# An antibody Fv against a CARDB domain-containing protein

The target was a CARDB domain-containing protein from unclassified Halobacteriales, and the sequence used may represent just one domain.

Target sequence: MVREDEDSGAETVKVEGEAENVSGGELDYAEVEVKFYEGDTLAESFLDNINGWSAGETWAFEVQYSGIGEDAAAITDYEIRAGTSL

Starting Fv: VH: QVQLQQSGAEVKKPGESLKISCEASGYNLTNLWIGWVRQMPGKGLEWMGIIFLKNDFTRYSPPFQGQVTITADRSITTAYLEWSSLKASDTAMYYCARHHHTWDDRYLDPWGQGTLVTVSS VL: DIQMTQSPDSLAVSLGERATINCESSQTIYDDYDDKNYLAWYQQKPGQPPKLLISWASRRASGVPDRFSGSGSGTSFTLTISSLQAEDVAVYYCQQLLDLPGTFGQGTRLEIK

Backbone model:
Amino acid sequence: MVREDEDSGAETVKVEGEAENVSGGELDYAEVEVKFYEGDTLAESFLDNINGWSAGETWAFEVQYSGIGEDAAAITDYEIRAGTSL
Amino acid sequence: QVQLQQSGAEVKKPGESLKISCEASGYNLTNLWIGWVRQMPGKGLEWMGIIFLKNDFTRYSPPFQGQVTITADRSITTAYLEWSSLKASDTAMYYCARHHHTWDDRYLDPWGQGTLVTVSS
Amino acid sequence: DIQMTQSPDSLAVSLGERATINCESSQTIYDDYDDKNYLAWYQQKPGQPPKLLISWASRRASGVPDRFSGSGSGTSFTLTISSLQAEDVAVYYCQQLLDLPGTFGQGTRLEIK
Repeated sequence: MVREDEDSGAETVKVEGEAENVSGGELDYAEVEVKFYEGDTLAESFLDNINGWSAGETWAFEVQYSGIGEDAAAITDYEIRAGTSL
Repeated sequence: QVQLQQSGAEVKKPGESLKISCEASGYNLTNLWIGWVRQMPGKGLEWMGIIFLKNDFTRYSPPFQGQVTITADRSITTAYLEWSSLKASDTAMYYCARHHHTWDDRYLDPWGQGTLVTVSS
Repeated sequence: DIQMTQSPDSLAVSLGERATINCESSQTIYDDYDDKNYLAWYQQKPGQPPKLLISWASRRASGVPDRFSGSGSGTSFTLTISSLQAEDVAVYYCQQLLDLPGTFGQGTRLEIK
């Protein structure tokens, strides 16, 4: 989990990473979904996705929480799920 | 919450092009999926297709593949449904809806008010 | 594609009585991984857009009266209105959202007897 502009009205929070397509062929669709939490309470979930992911290619995904400032600062944890089904 | 506003009713002739719009407003517009649904006069609901506004990912129901084009303008949170050449059989009500497609939510809510398209000679 | 078939096509029910609408999918829309049935129900009154009633087969949407309930699993689902009110006159649609295209049933018209 990555924060920018901490302790400000412009604070943001996101989850980022990389995935490699090792399936041996093009994947028509892939996604990463992230649930953002304030403590034990689900705040909201968001996703990033890719269309036509080439064999052997690395996808740099980024899932950003839509809240800013105090709303972003309140996020304390996350859960992540990846999938190739639509 | 999110609200969806569609463009106004259209009366067109066969062979004409048309682009109708669905503008989303409110908060939590990041990662917005917009779906399009057709309802022919006196008929039921038909799922046409979906678009993800973040990156323009689209998927169509087979009968609509190649018959319409779904696009978006992320800068104004608007999805579009477009015909290059209308047919009389395109006469219908067209709804947009926010398409929830997450771990916890699978449904269409809210719906736009609908855009009536009438195609006649 | 997953086909959705509703029954009956129409029904008439007296005020205050129970209305039952069935929906059947051509294949299971239950997912063992998350233990959920990918079914939604919608109400469409004349001249209005559809309105969400039920998601996950049984979860009522916000503001939907308690007389509306959903049940079923796998391939067979039911929408029940426990005490029909005059404002419940509408067409009701089920929809599967396990796979795209998110297909609708053909609709069931509900009328007051």

The site lay mostly on the target's strands, where hydrophobic Phe46 and Leu47 sat among polar residues such as Glu33, Lys35, Glu44, Asn49 and Arg81. Target loops contributed Asp28, Ser66 and the terminal Leu86. Numbering here runs sequentially along each chain, without an antibody scheme.

All complexes were modeled, so every binding outcome was a prediction rather than a measurement. In each round, a script edited the best design so far, called the incumbent.

## CDR-H1 and the light-chain loops

Round 1 paired heavy-chain N28T with light-chain L97N and ranked about level with the starting design, which remained the incumbent. In CDR-H1, threonine grazed target Glu44 as well as Ser66, while the new CDR-L3 asparagine brushed target Leu86. Hydrogen bonds gained elsewhere may have offset losses that included the salt bridge from heavy-chain Lys54 to target Asp48.

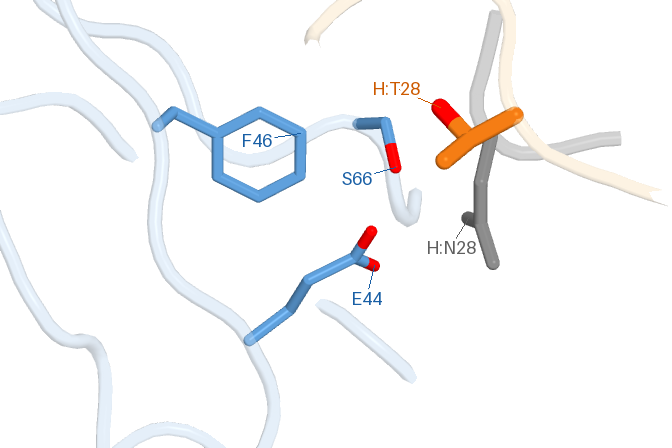
Heavy-chain N28T is shown with the old side chain in gray, the new in orange, and target Glu44, Phe46 and Ser66 in blue. Only one of the repeated predictions is pictured each time, with dashes for its possible hydrogen bonds; only those that persist from model to model count as bonds in the text.

Round 2 combined heavy-chain T30D with light-chain D32F and was predicted to strengthen binding, so both edits entered the incumbent. Threonine had only skimmed target Gln64, whereas aspartate lay against target Phe46 and Ser66. Nearby, heavy-chain Asn28 also met Phe46, and heavy-chain Asn31 gained hydrogen bonds to target Glu44 and the Ser45 backbone, although CDR-H2 lost some contacts. The CDR-L1 position made no lasting contact in either form. A better-seated CDR-H1 was a plausible cause, but neither edit was tested alone.

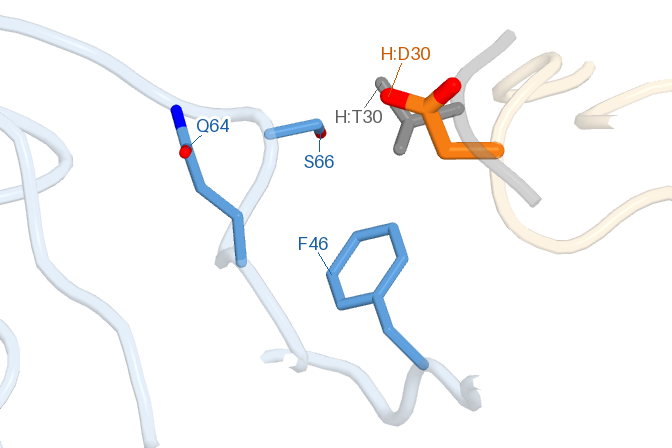
Heavy-chain T30D is shown beside target Phe46, Gln64 and Ser66.

## CDR-H2 and CDR-L2

Heavy-chain F52H and N55I, in round 3, made the Fv far less likely to bind, by the model. In CDR-H2, the phenylalanine had rested on target Leu47 and the asparagine had hydrogen-bonded to target Asn49. The variant could not be placed reliably, so its contacts were unknown. Making a hydrophobic contact more polar and a hydrogen-bonding one nonpolar could each have contributed.

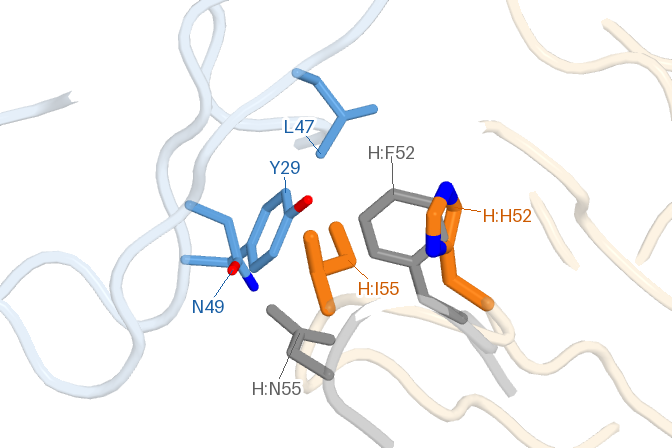
Heavy-chain F52H and N55I appear with target Tyr29, Leu47 and Asn49.

Round 4, light-chain S58F, left the ranking essentially unchanged and was not kept. Neither serine nor the much larger phenylalanine engaged the target from this CDR-L2 position.

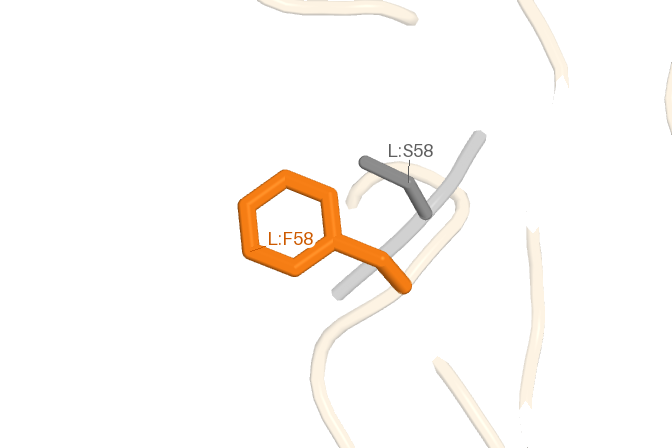
Light-chain S58F is shown with no target residue near enough to draw.

In round 5, heavy-chain F52V was predicted to weaken binding greatly. The model again found no trustworthy arrangement of the partners. Valine is hydrophobic but short, which suggested that covering target Leu47 required the reach or flat face of the phenyl ring.

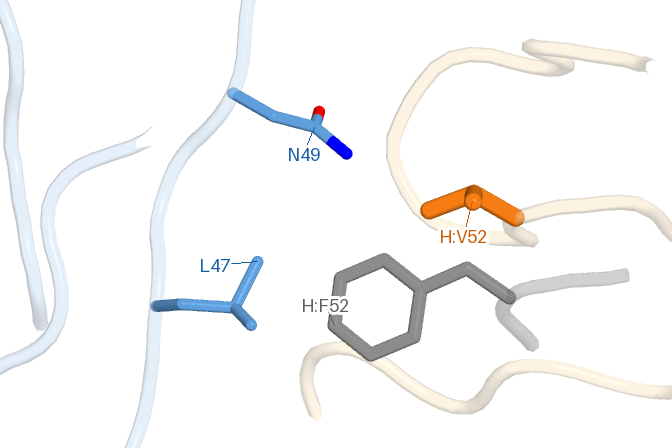
Heavy-chain F52V appears beside target Leu47 and Asn49.

Round 6 introduced heavy-chain K54L, which ranked far worse. Lysine had donated a hydrogen bond to the backbone of target Leu47, which leucine, lacking a side-chain donor, merely grazed. CDR-H1 also lost contacts with target Phe46 and Glu44, so the lysine may have helped position both loops.

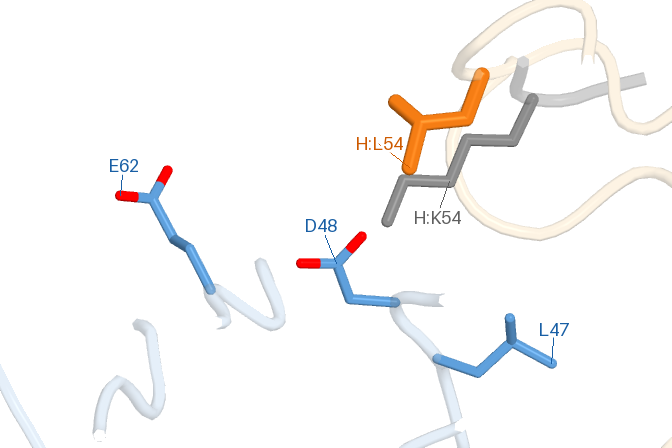
Heavy-chain K54L is drawn with target Leu47, Asp48 and Glu62.

Heavy-chain F57I, in round 7, had little effect on predicted binding, and the incumbent stood. Isoleucine preserved the ring's packing against target Tyr29 and Asn51 and exchanged Leu86 for Asn49. Although a few contacts elsewhere disappeared, an aliphatic side chain seemed an adequate substitute here.

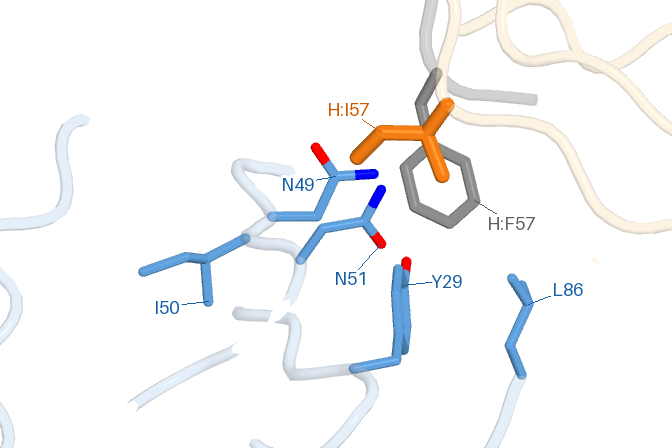
Heavy-chain F57I is shown among target Tyr29, Asn49, Ile50, Asn51 and Leu86.

## Around target Phe46 and Arg81

Round 8 joined heavy-chain D30I to light-chain L98Y and was predicted to destabilize the complex severely. Isoleucine kept target Ser66 but lost Phe46, and the neighboring heavy-chain Asn28 and Asn31 lost their respective contacts with target Phe46 and Glu44. In CDR-L3, tyrosine brushed target Leu86, much as leucine had. The contacts pointed toward a disturbed CDR-H1, though the pairing left the cause open.

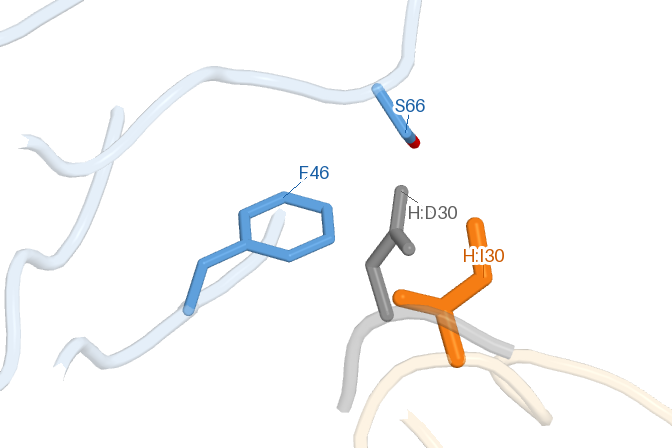
Heavy-chain D30I appears with target Phe46 and Ser66.

Round 9 introduced light-chain Y38F, which ranked better and was carried forward. This CDR-L1 tyrosine had made glancing contact with target Arg81, and without its hydroxyl the ring had no persistent target partner. Heavy-chain Arg59 also stopped packing against target Leu86. These contacts did not explain the gain.

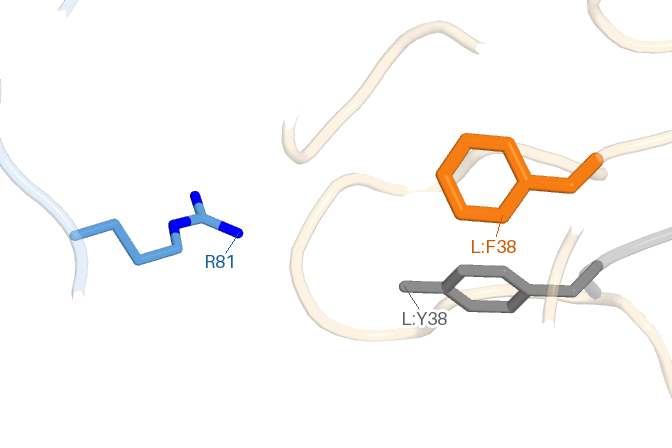
Light-chain Y38F is shown near target Arg81.

## CDR-H3 and the other heavy-chain loops

With heavy-chain L29F and H100Y, round 10 ranked about the same, and neither edit was retained. These CDR-H1 and CDR-H3 positions had no steady hold on the target before or after, and heavy-chain Asn28 lost its packing against target Phe46 at little apparent cost.

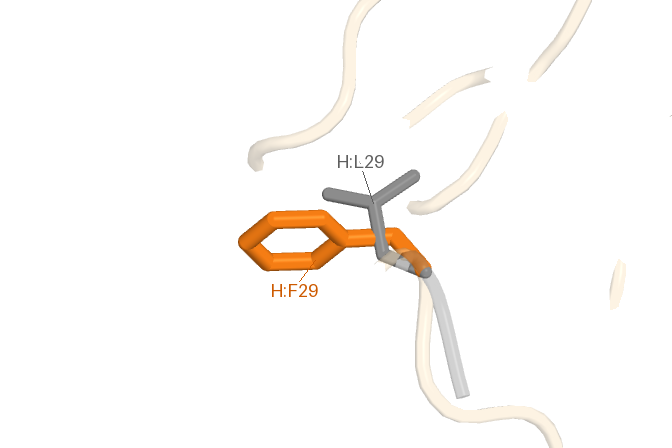
Heavy-chain L29F is shown with no target residue within drawing distance.

In round 11, heavy-chain T102R was predicted to weaken binding. The CDR-H3 threonine had lightly touched target Glu33 and Ser45, while arginine formed a salt bridge with Glu44 and a hydrogen bond with Ser45. The new bonds did not account for the decline, but confining and desolvating a long charged side chain may have cost more than they returned.

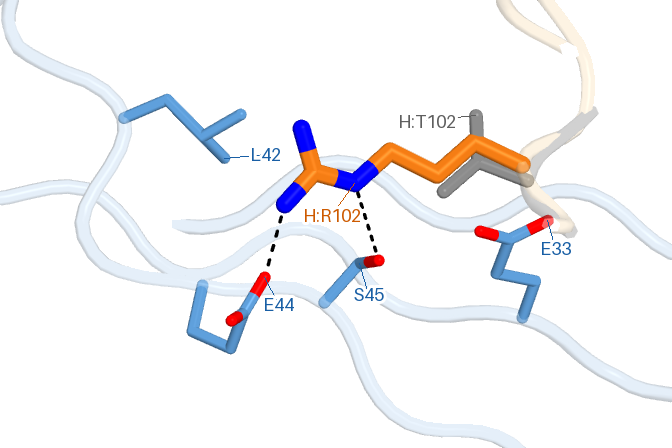
Heavy-chain T102R is drawn with target Glu33, Leu42, Glu44 and Ser45.

Round 12, heavy-chain F57N with T102H, ranked far worse. Asparagine hydrogen-bonded to target Asn49 and Asn51 but gave up the ring's packing against Tyr29 and Leu86. Histidine turned threonine's faint contacts with target Glu33 and Ser45 into hydrogen bonds, while light-chain Leu100 lost its backbone hydrogen bond to target Leu86. Added polar contacts apparently failed to repay the losses, though the share of each edit was unknown.

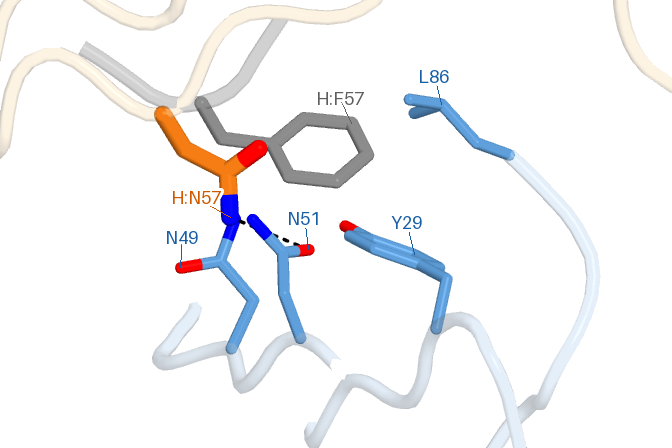
Heavy-chain F57N appears among target Tyr29, Asn49, Asn51 and Leu86.

Heavy-chain T102I left the round 13 design less likely to bind, by the model. Isoleucine packed more extensively than threonine, against target Ser45, Phe46 and Leu47, but heavy-chain Asp104 lost its salt bridge to target Lys35. All three replacements for this threonine were larger, which suggested that the loop sat best with a small residue there.

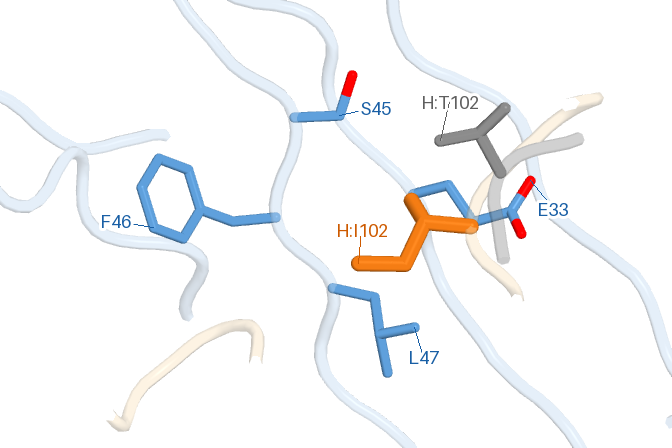
Heavy-chain T102I is shown with target Glu33, Ser45, Phe46 and Leu47.

## The target's loops and their surroundings

Round 14 brought together heavy-chain D30N and R59V and was predicted to destabilize the complex. Asparagine retained aspartate's contact with target Phe46 and added a backbone hydrogen bond to Leu47. In CDR-H2, valine gave up arginine's salt bridge to target Asp28 and only skimmed Leu86. The missing charge pair was a reasonable suspect, but it was not isolated.

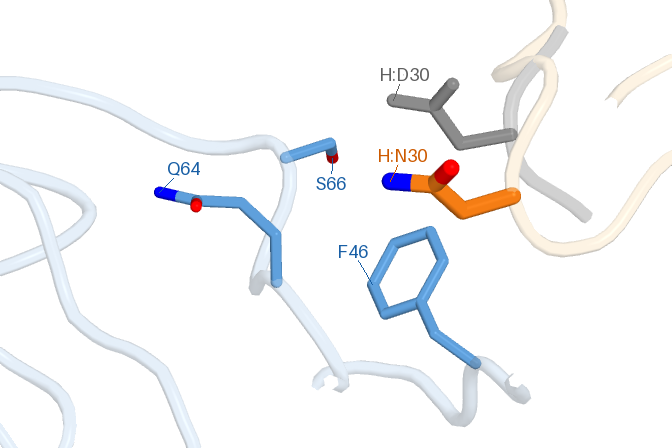
Heavy-chain D30N appears beside target Phe46, Gln64 and Ser66.

Light-chain L98F, in round 15, scarcely changed predicted binding and was set aside. Leucine's marginal contact with target Leu86 vanished with phenylalanine, implying that it had contributed little.

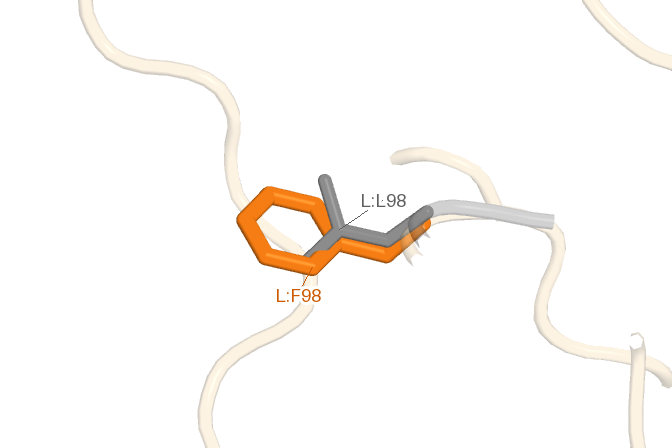
Light-chain L98F is drawn without target residues, none being close enough.

Round 16 coupled heavy-chain D30I with light-chain K36N and ranked far worse. Isoleucine again met target Ser66 instead of Phe46, and heavy-chain Asn31 lost its hydrogen bonds to target Glu44 and Ser45. The CDR-L1 position had no regular target contact either way, and new bonds elsewhere to target Asp48 and Ser85 did not compensate. Two large declines with different partner edits implicated the isoleucine without proving it responsible.

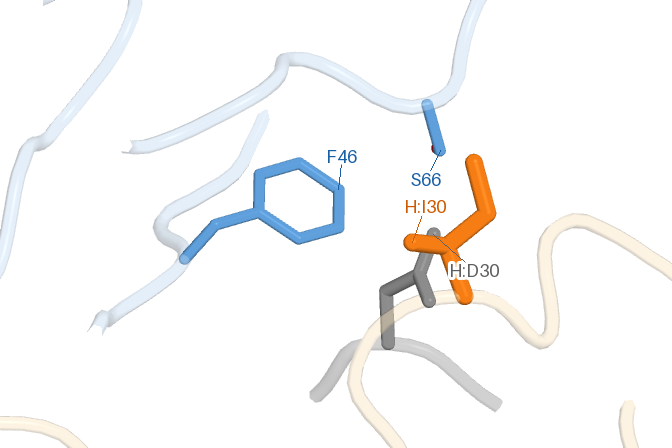
Heavy-chain D30I is shown near target Phe46 and Ser66.

In round 17, light-chain D34Q was predicted to weaken binding. The CDR-L1 aspartate had formed a salt bridge with target Arg81, and neutral glutamine offered only a hydrogen bond. Since the partner stayed the same, the charge itself probably mattered.

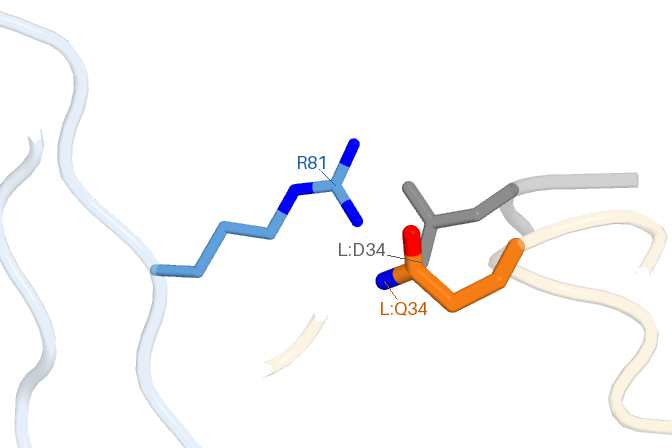
Light-chain D34Q appears with target Arg81.

Heavy-chain F57W, in round 18, was predicted to destabilize the complex sharply. Tryptophan kept phenylalanine's packing against target Tyr29, Asn51 and Leu86 and added a hydrogen bond to Asn51. As in round 12, however, light-chain Leu100 lost its backbone hydrogen bond to target Leu86. The bulkier ring may have displaced the end of the target chain.

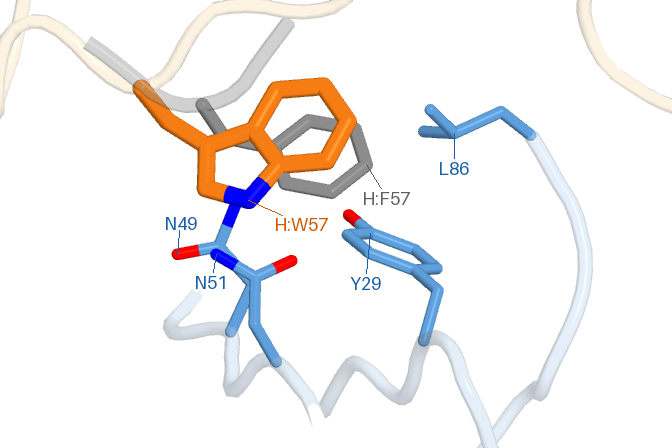
Heavy-chain F57W is shown among target Tyr29, Asn49, Asn51 and Leu86.

## The interface as a whole

The best design carried heavy-chain T30D with light-chain D32F and Y38F. It ranked far better than the start, and its interface was predicted with moderate confidence.

Final Fv: VH: QVQLQQSGAEVKKPGESLKISCEASGYNLDNLWIGWVRQMPGKGLEWMGIIFLKNDFTRYSPPFQGQVTITADRSITTAYLEWSSLKASDTAMYYCARHHHTWDDRYLDPWGQGTLVTVSS VL: DIQMTQSPDSLAVSLGERATINCESSQTIYDFYDDKNFLAWYQQKPGQPPKLLISWASRRASGVPDRFSGSGSGTSFTLTISSLQAEDVAVYYCQQLLDLPGTFGQGTRLEIK

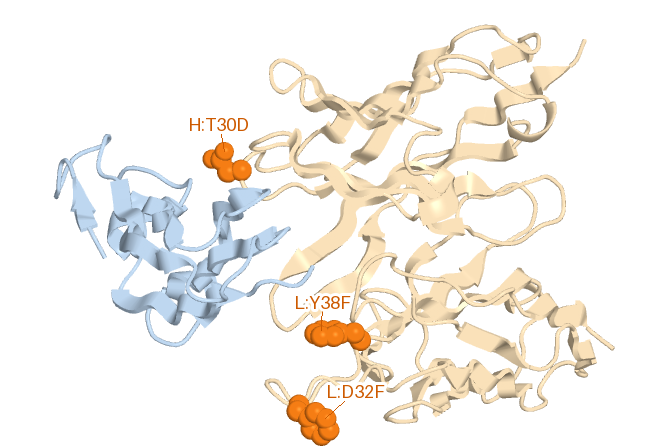
The final complex is shown with the target in pale blue, the Fv in pale orange and the side chains changed from the start as orange spheres.

The predictions favored an interface carried mainly by the heavy chain. In CDR-H1, they preferred Asp30 between polar Asn28 and Asn31, all against target Phe46. In CDR-H2, they favored the ring of Phe52 on target Leu47, the donor of Lys54 at that residue's backbone, and a medium-sized hydrophobe, phenylalanine or isoleucine, at position 57. Heavy-chain Asn55 and Arg59 paired with target Asn49 and Asp28, though neither was edited alone. In CDR-H3, small Thr102 was preferred beside Trp103 and Asp104, which supplied broad packing and a salt bridge but were never varied.

From the light chain, the model favored acidic Asp34 opposite target Arg81 and phenylalanine over tyrosine at position 38. Light-chain Leu100 joined heavy-chain Trp33, Phe57 and His101 around target Leu86.

The predictions argued against shrinking heavy-chain Phe52, removing the donor of heavy-chain Lys54, enlarging heavy-chain Phe57 or Thr102, neutralizing light-chain Asp34 and, less directly, placing isoleucine at heavy-chain position 30. Extra contacts at an edited residue were a poor guide to predicted binding, especially when established ones disappeared elsewhere.